# Designing a minibinder against Paucilactobacillus vaccinostercus acylphosphatase

This site on acylphosphatase poses a mixed chemical problem. A binder must cover a helix where a tryptophan lies among positively charged side chains, while also meeting loops that offer backbone polar groups beside hydrophobic residues. All structures and binding effects described here are inferred by computation, and none has been observed experimentally.

Target sequence: MKKMKAVKIIASGIVQGVGFRWAVAKKAREFELGGKVRNQANGSVYIEVEGAELVIDEFIDFINQGPIPFAHVKNLQVTTATPQAYHTFYIE

Starting binder, 92 residues: GYEVDYKFLEKNGKKRVALMLYHVETLEEKPNYLMDVTGQEKAVEDLVKQFKNGEITIEEFIEKLEKIGKNVKVAKTYEELVKLVKKYLENQ

Predicted starting complex, target first:
Amino acid sequence: MKKMKAVKIIASGIVQGVGFRWAVAKKAREFELGGKVRNQANGSVYIEVEGAELVIDEFIDFINQGPIPFAHVKNLQVTTATPQAYHTFYIE
Amino acid sequence: GYEVDYKFLEKNGKKRVALMLYHVETLEEKPNYLMDVTGQEKAVEDLVKQFKNGEITIEEFIEKLEKIGKNVKVAKTYEELVKLVKKYLENQ
């Protein structure tokens, strides 16, 4: 049985205006994860993501390493979330 | 619908905009732009707001953006845009 996980992620650093949301969504869909990503007013990016736990862990590593050349992730704040049964991954 | 990521770059007293366009549902990339917008930063911001508010189409947005910018360079992919920006910032 695959163990399922849902998390909220707040990414800070150089993460807005650089294609970060696009890169996050593209990888999430490649990994068949559900969720959403949006910019926040304080310059950070908010992510909800759900799926198989081991895949979520790989996804977090991908983001932490800087998913796209112009992005620089200074910090990822990851907290447990309640699954929302997203059908796919959305950009808001 | 379409989303725009953009970032102003400053070098040698000149301001450029690096601008990425993509379709939020399919993640299909539209042409990206690097262009000189010195003294026109507010016009670019206002145009982006009109586009995001649904006041103009993507075709109208592109047409007006190209009239604002000078020395317009078009990149078919985000990776090409990254190369153009790096080359521009590191020249000299």

At the outset, the binder's first strand pairs Glu3 and Asp5 with target Arg21. Binder Met20 and Tyr22, on the second strand, meet target Trp22, as do Leu27 and Glu29 in the following loop. On the binder's third helix, Tyr78, Val82 and Val85 lie against target Phe70.

All mutations are in the binder. Each variant is built from and compared with the reference, the best design so far.

## Aspartate for Glu3, proline for Val24, phenylalanine for Leu27, leucine for Val82

Adding aspartate in place of Glu3, proline in place of Val24, phenylalanine in place of Leu27 and leucine in place of Val82 should make binding much weaker. On the first strand, Asp3 loses the salt bridge to target Arg21. In the loop, Phe27 touches the same residues as leucine but loses the backbone hydrogen bond to target Trp22, while position 24 remains peripheral. Helical Leu82 additionally reaches target Ile68. The lost polar contacts may explain the decline, though no mutation is isolated. The reference stands.

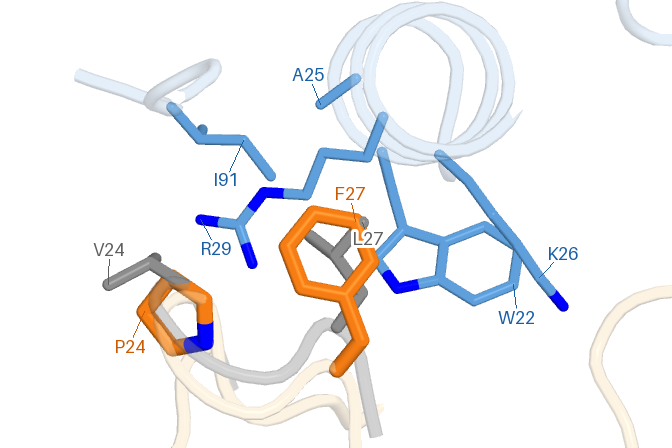
Phenylalanine for Leu27 and proline for Val24 near target Trp22, Ala25, Lys26, Arg29 and Ile91, with old side chains gray, new ones orange and target residues blue. These views use one predicted model apiece and draw its polar contacts as dashes; some don't hold up in repeat predictions, and the text doesn't count them.

## Proline for Lys30

The predicted outcome of proline in place of Lys30 is essentially no change in binding. Neither residue makes a steady target contact from this loop position, although binder Val24 now rests against target Ile91. The loop appears to tolerate proline's restricted backbone, but the mutation is not kept.

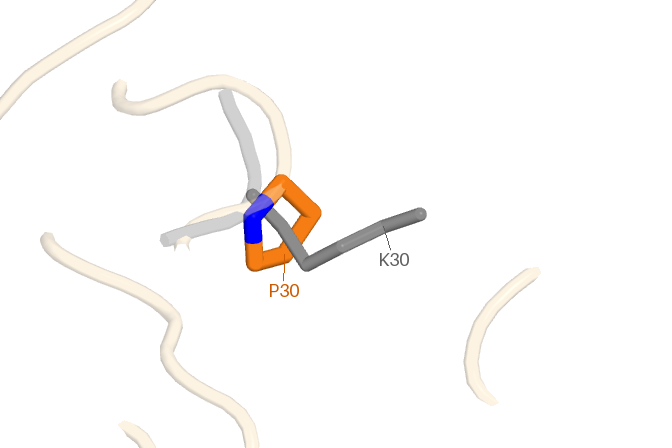
Proline for Lys30, with no target residue close enough to be drawn.

## Methionine for Leu81

The variant with methionine in place of Leu81 is expected to bind about as tightly as the reference. Both are hydrophobic residues suited to the third helix, and neither touches the target consistently here. Leucine stays.

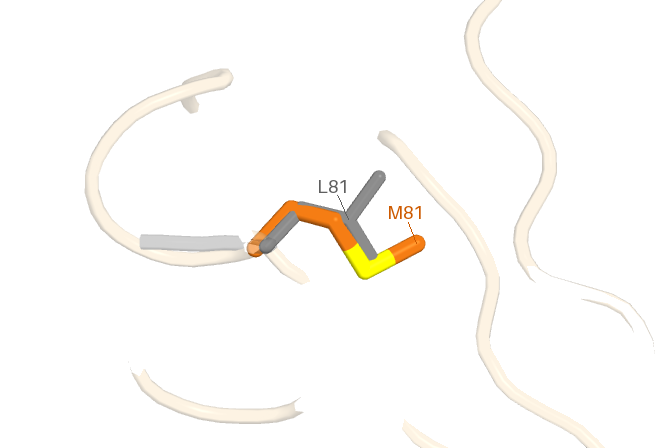
Methionine for Leu81, with no target residue near enough to show.

## Phenylalanine for Lys7

With phenylalanine in place of Lys7, modelled binding moves upward. The lysine, on the first strand, only grazes target Gly17 and Val18, whereas the ring settles against target Val18 and Phe70. An aromatic group plausibly suits this nonpolar patch better than a charged chain. Binder Tyr6 also gains a backbone-to-backbone hydrogen bond with target Gly17, and binder Tyr78 reaches target Trp22. This variant becomes the reference.

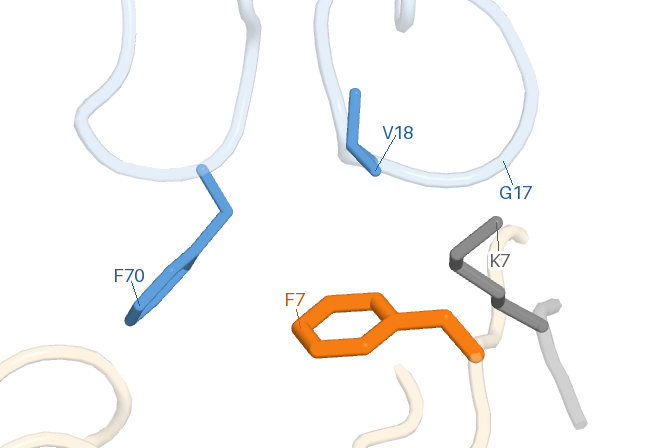
Phenylalanine for Lys7 beside target Gly17, Val18 and Phe70.

## Aspartate for Glu3

With aspartate in place of Glu3, the complex is predicted to hold about as before. The shorter acid gives up packing against target Arg21 but keeps the salt bridge, and binder Tyr22 gains a hydrogen bond to that arginine. Either acid seems adequate here, which suggests that this mutation alone does not explain the first variant's decline. Glutamate stays.

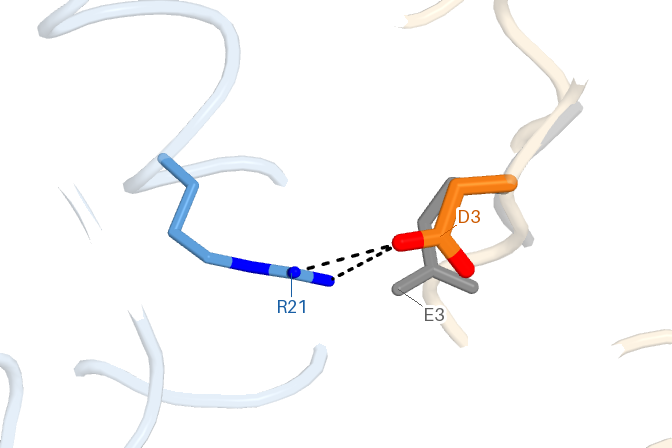
Aspartate for Glu3 beside target Arg21.

## Alanine for Tyr22, proline for Glu25

Were the binder to take on alanine in place of Tyr22 and proline in place of Glu25, the predicted result would be a large loss of binding. The model finds no reliable bound arrangement. In the reference, the tyrosine covers target Trp22 and Ile91, and the backbone of loop residue Glu25 hydrogen-bonds to target Arg29. Alanine removes the ring and proline may reshape the loop, so either could be responsible. Both are dropped.

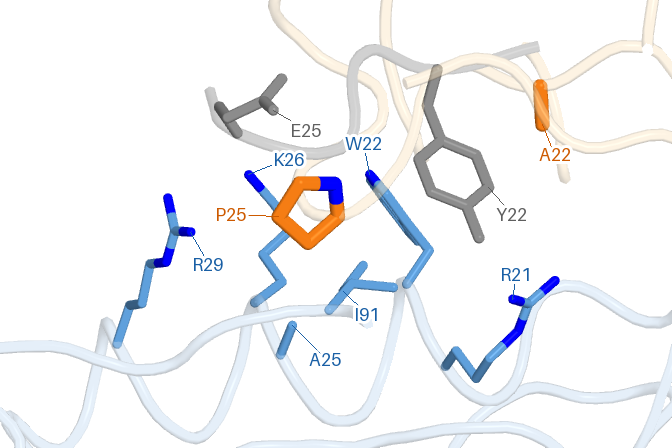
Alanine for Tyr22 and proline for Glu25, laid onto the earlier pose near target Arg21, Trp22, Arg29 and Ile91.

## Phenylalanine for Tyr22

Putting phenylalanine in place of Tyr22 should leave binding about the same. The ring still lies against target Trp22 and Ile91, so the hydroxyl appears dispensable. The reference is unchanged.

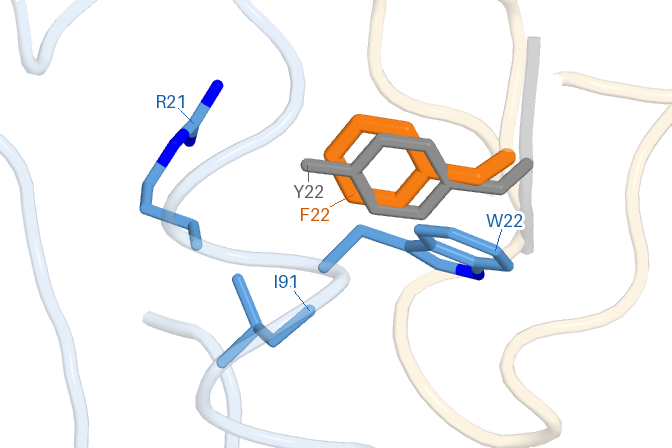
Phenylalanine for Tyr22 among target Arg21, Trp22 and Ile91.

## Arginine for Lys86, serine for Asn91

The computed outcome of arginine in place of Lys86 and serine in place of Asn91 is an improvement in binding. Neither original residue has a steady target contact. Arg86, on the third helix, just brushes target Pro69, and Ser91, in the terminal loop, has no regular partner. These contacts do little to explain the gain. Both mutations enter the reference.

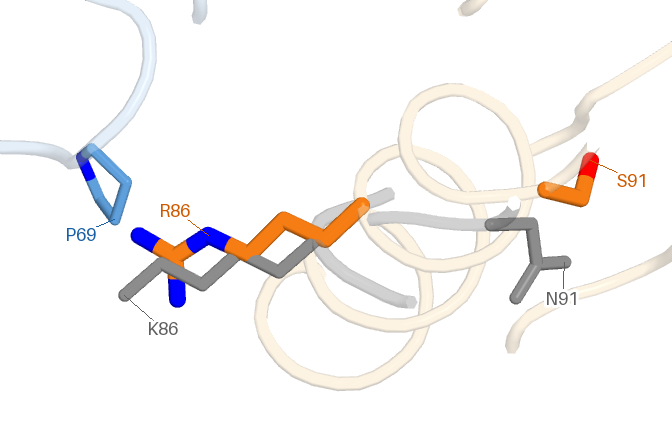
Arginine for Lys86 and serine for Asn91, with target Pro69.

## Leucine for Tyr6, histidine for Tyr22

The variant with leucine in place of Tyr6 and histidine in place of Tyr22 is predicted to bind far less tightly than the reference. Position 6 loses its backbone hydrogen bond to target Gly17, and the smaller, more polar His22 keeps target Trp22 but no longer meets target Ile91. Binder Asp5 also loses its hydrogen bond to the backbone of target Gly19. Leucine has the same backbone groups as tyrosine, so the lost bonds suggest a shifted first strand, which either mutation might cause. Neither is kept.

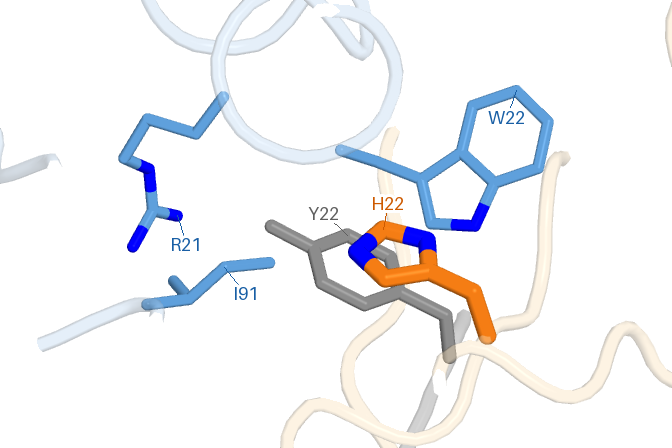
Histidine for Tyr22 near target Arg21, Trp22 and Ile91.

## Phenylalanine for Tyr22, with Arg86 and Ser91 present

With phenylalanine in place of Tyr22 in the updated reference, modelled binding moves neither up nor down. Contact with target Trp22 and Ile91 persists, and binder Glu3 stops packing against target Arg21 at no evident cost. Tyrosine is retained.

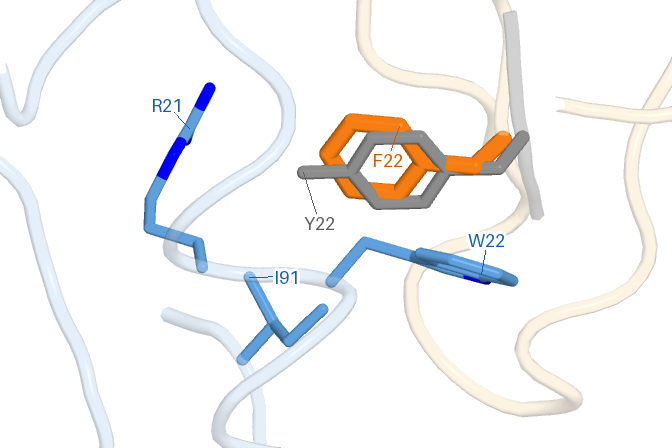
Phenylalanine for Tyr22 with target Arg21, Trp22 and Ile91.

## Glutamine for Phe7, tyrosine for Glu29

Owing to glutamine in place of Phe7 and tyrosine in place of Glu29, the modelled complex weakens sharply. Gln7 only skims target Gly17 and Val18, giving up the ring's packing on target Val18 and Phe70. In the loop, Tyr29 touches target Trp22 as the glutamate did. Uncovering the nonpolar patch is the likelier cause, although removing an acid near a basic helix could contribute. Both are discarded.

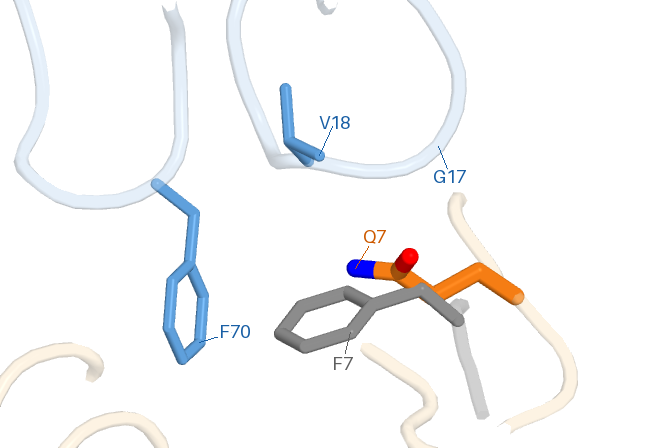
Glutamine for Phe7 near target Gly17, Val18 and Phe70.

## Isoleucine for Tyr22, proline for Val85

Were the binder to carry isoleucine in place of Tyr22 and proline in place of Val85, predicted binding would fall steeply. No dependable complex emerges. Isoleucine lacks the flat ring that covers target Trp22 and Ile91, and proline may disrupt the third helix where valine meets target Phe70. The two effects cannot be separated, and the reference stands.

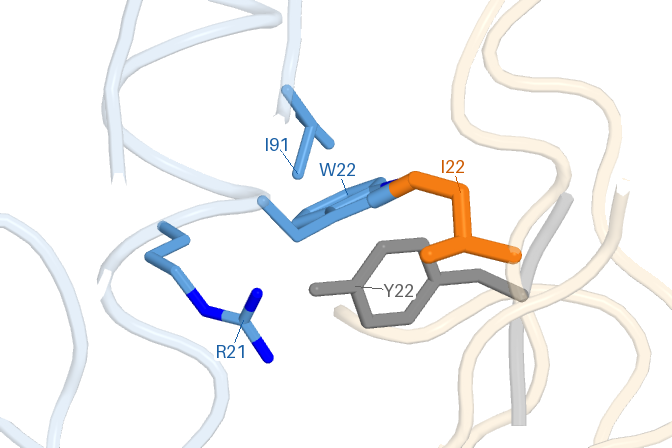
Isoleucine for Tyr22 near target Arg21, Trp22 and Ile91.

## Threonine for Phe7, proline for Tyr78

Introducing threonine in place of Phe7 and proline in place of Tyr78 should make binding much weaker. Thr7 makes only a glancing contact with target Gly17. On the third helix, Tyr78 hydrogen-bonds to the backbone of target Val18 and rests on target Ile68, Pro69 and Phe70, whereas Pro78 loses that bond and meets only target Trp22 and Ile68. The pair strips aromatic cover from target Phe70, a plausible reason for the decline. Neither carries forward.

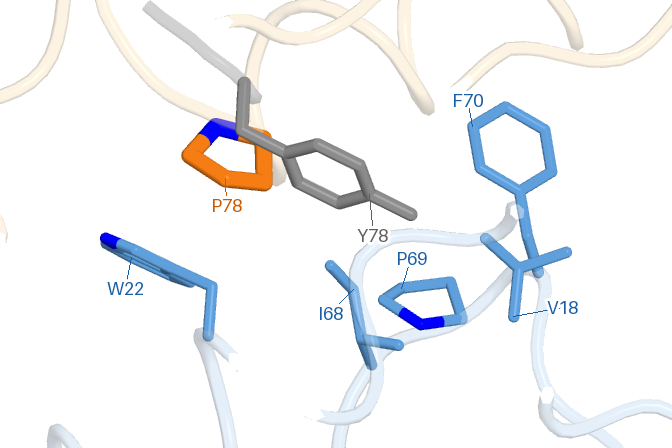
Proline for Tyr78 with target Val18, Trp22, Ile68, Pro69 and Phe70.

## Asparagine for Asp5, histidine for Tyr22, valine for Leu27, lysine for Glu29

The expected outcome of asparagine in place of Asp5, histidine in place of Tyr22, valine in place of Leu27 and lysine in place of Glu29 is a large loss of binding. The model cannot place this variant with confidence. Asparagine lacks the charge for the salt bridge to target Arg21, and lysine brings positive charge toward an already basic helix. Histidine and valine offer less nonpolar surface to target Trp22 and Ile91. Any of these could matter, and all are dropped.

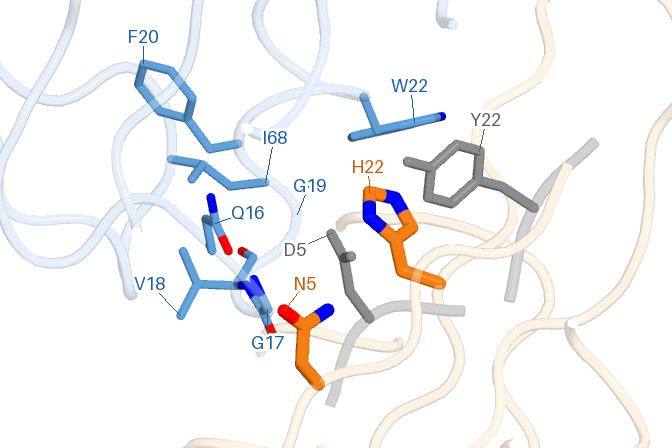
Asparagine for Asp5 and histidine for Tyr22, laid onto the earlier pose near target Gly17, Val18, Gly19 and Trp22.

## Phenylalanine for Tyr22, proline for Lys30, glycine for Asn32, phenylalanine for Leu34

The variant with phenylalanine in place of Tyr22, proline in place of Lys30, glycine in place of Asn32 and phenylalanine in place of Leu34 is predicted to bind more tightly than the reference. Phe22 adds target Arg21 to its contacts with target Trp22 and Ile91. Pro30 now lies against target Trp22, which also gains a hydrogen bond from the backbone of binder Glu28, while binder Met20 shifts from that tryptophan to target Val18.

Positions 32 and 34, on the third strand, have no steady target contact before or after. Since Phe22 and Pro30 were each neutral alone in earlier designs, the combination may reshape the loop around the tryptophan, but no single mutation can take the credit. All four enter the reference.

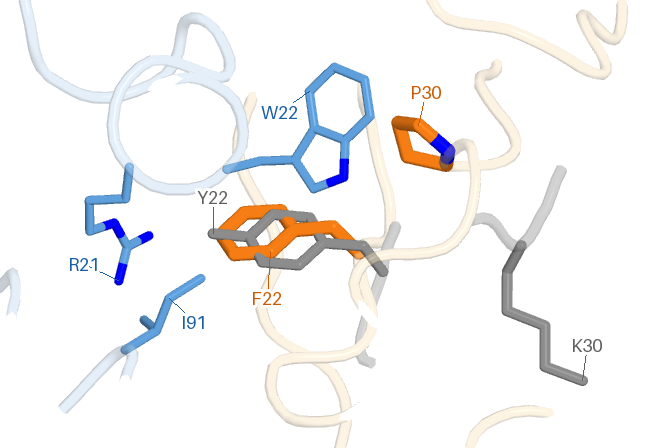
Phenylalanine for Tyr22 and proline for Lys30 around target Arg21, Trp22 and Ile91.

## Tryptophan for Glu3, glutamate for Phe22

With tryptophan in place of Glu3 and glutamate in place of Phe22, modelled binding moves far downward. No credible bound structure results. Tryptophan cannot supply the salt bridge to target Arg21, and glutamate puts a charge where a ring covered target Trp22 and Ile91. Both are plausible mismatches, and neither is kept.

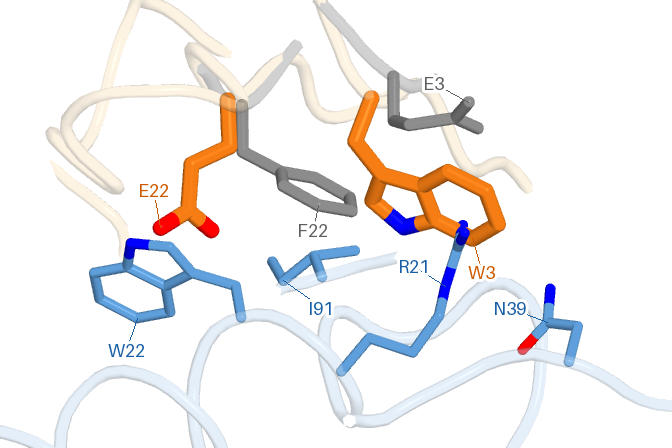
Glutamate for Phe22 and tryptophan for Glu3, laid onto the earlier pose near target Arg21, Trp22, Asn39 and Ile91.

## What this target wants from a binder

The best design carries Phe7, Phe22, Pro30, Gly32, Phe34, Arg86 and Ser91. It is predicted to bind far better than the starting binder, with a confidently modelled interface.

Final sequence: GYEVDYFFLEKNGKKRVALMLFHVETLEEPPGYFMDVTGQEKAVEDLVKQFKNGEITIEEFIEKLEKIGKNVKVAKTYEELVKLVRKYLESQ

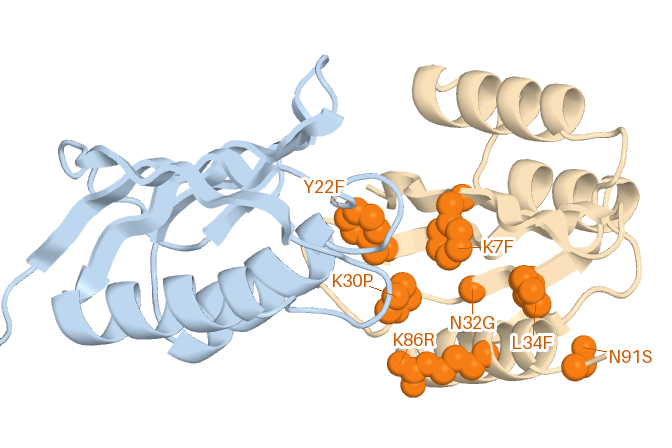
The final complex, with the target pale blue, the binder pale orange and side chains that differ from the start as orange spheres.

The predictions favor hydrophobic cover for target Val18 and Phe70. Phenylalanine at binder position 7 is the one mutation that improves predicted binding on its own. Binder Tyr78 adds a ring and hydrogen bonds to the target backbone, while binder Leu81, Val82 and Val85 also rest on target Phe70.

Around target Trp22 and Ile91, they favor phenylalanine or tyrosine at binder position 22, followed by a loop that supplies both packing and backbone hydrogen bonds. In the final binder, Val24, Leu27, Glu29 and Pro30 provide the packing. The backbones of binder Leu27 and Glu28 bond to target Trp22, and that of binder Glu25 to target Arg29.

Along the first strand, the favored designs keep acids facing target Arg21: glutamate or aspartate at binder position 3, and aspartate at position 5. They also preserve the hydrogen bonds from binder Asp5 and Tyr6 to the backbones of target Gly19 and Gly17, respectively.

The predictions argue against polar residues at binder position 7, replacements other than phenylalanine or tyrosine among those tried at 22, loss of the acids, and proline at 24, 25, 78 or 85. Most of these warnings come from combined mutations, so each is a caution whose individual cost remains uncertain.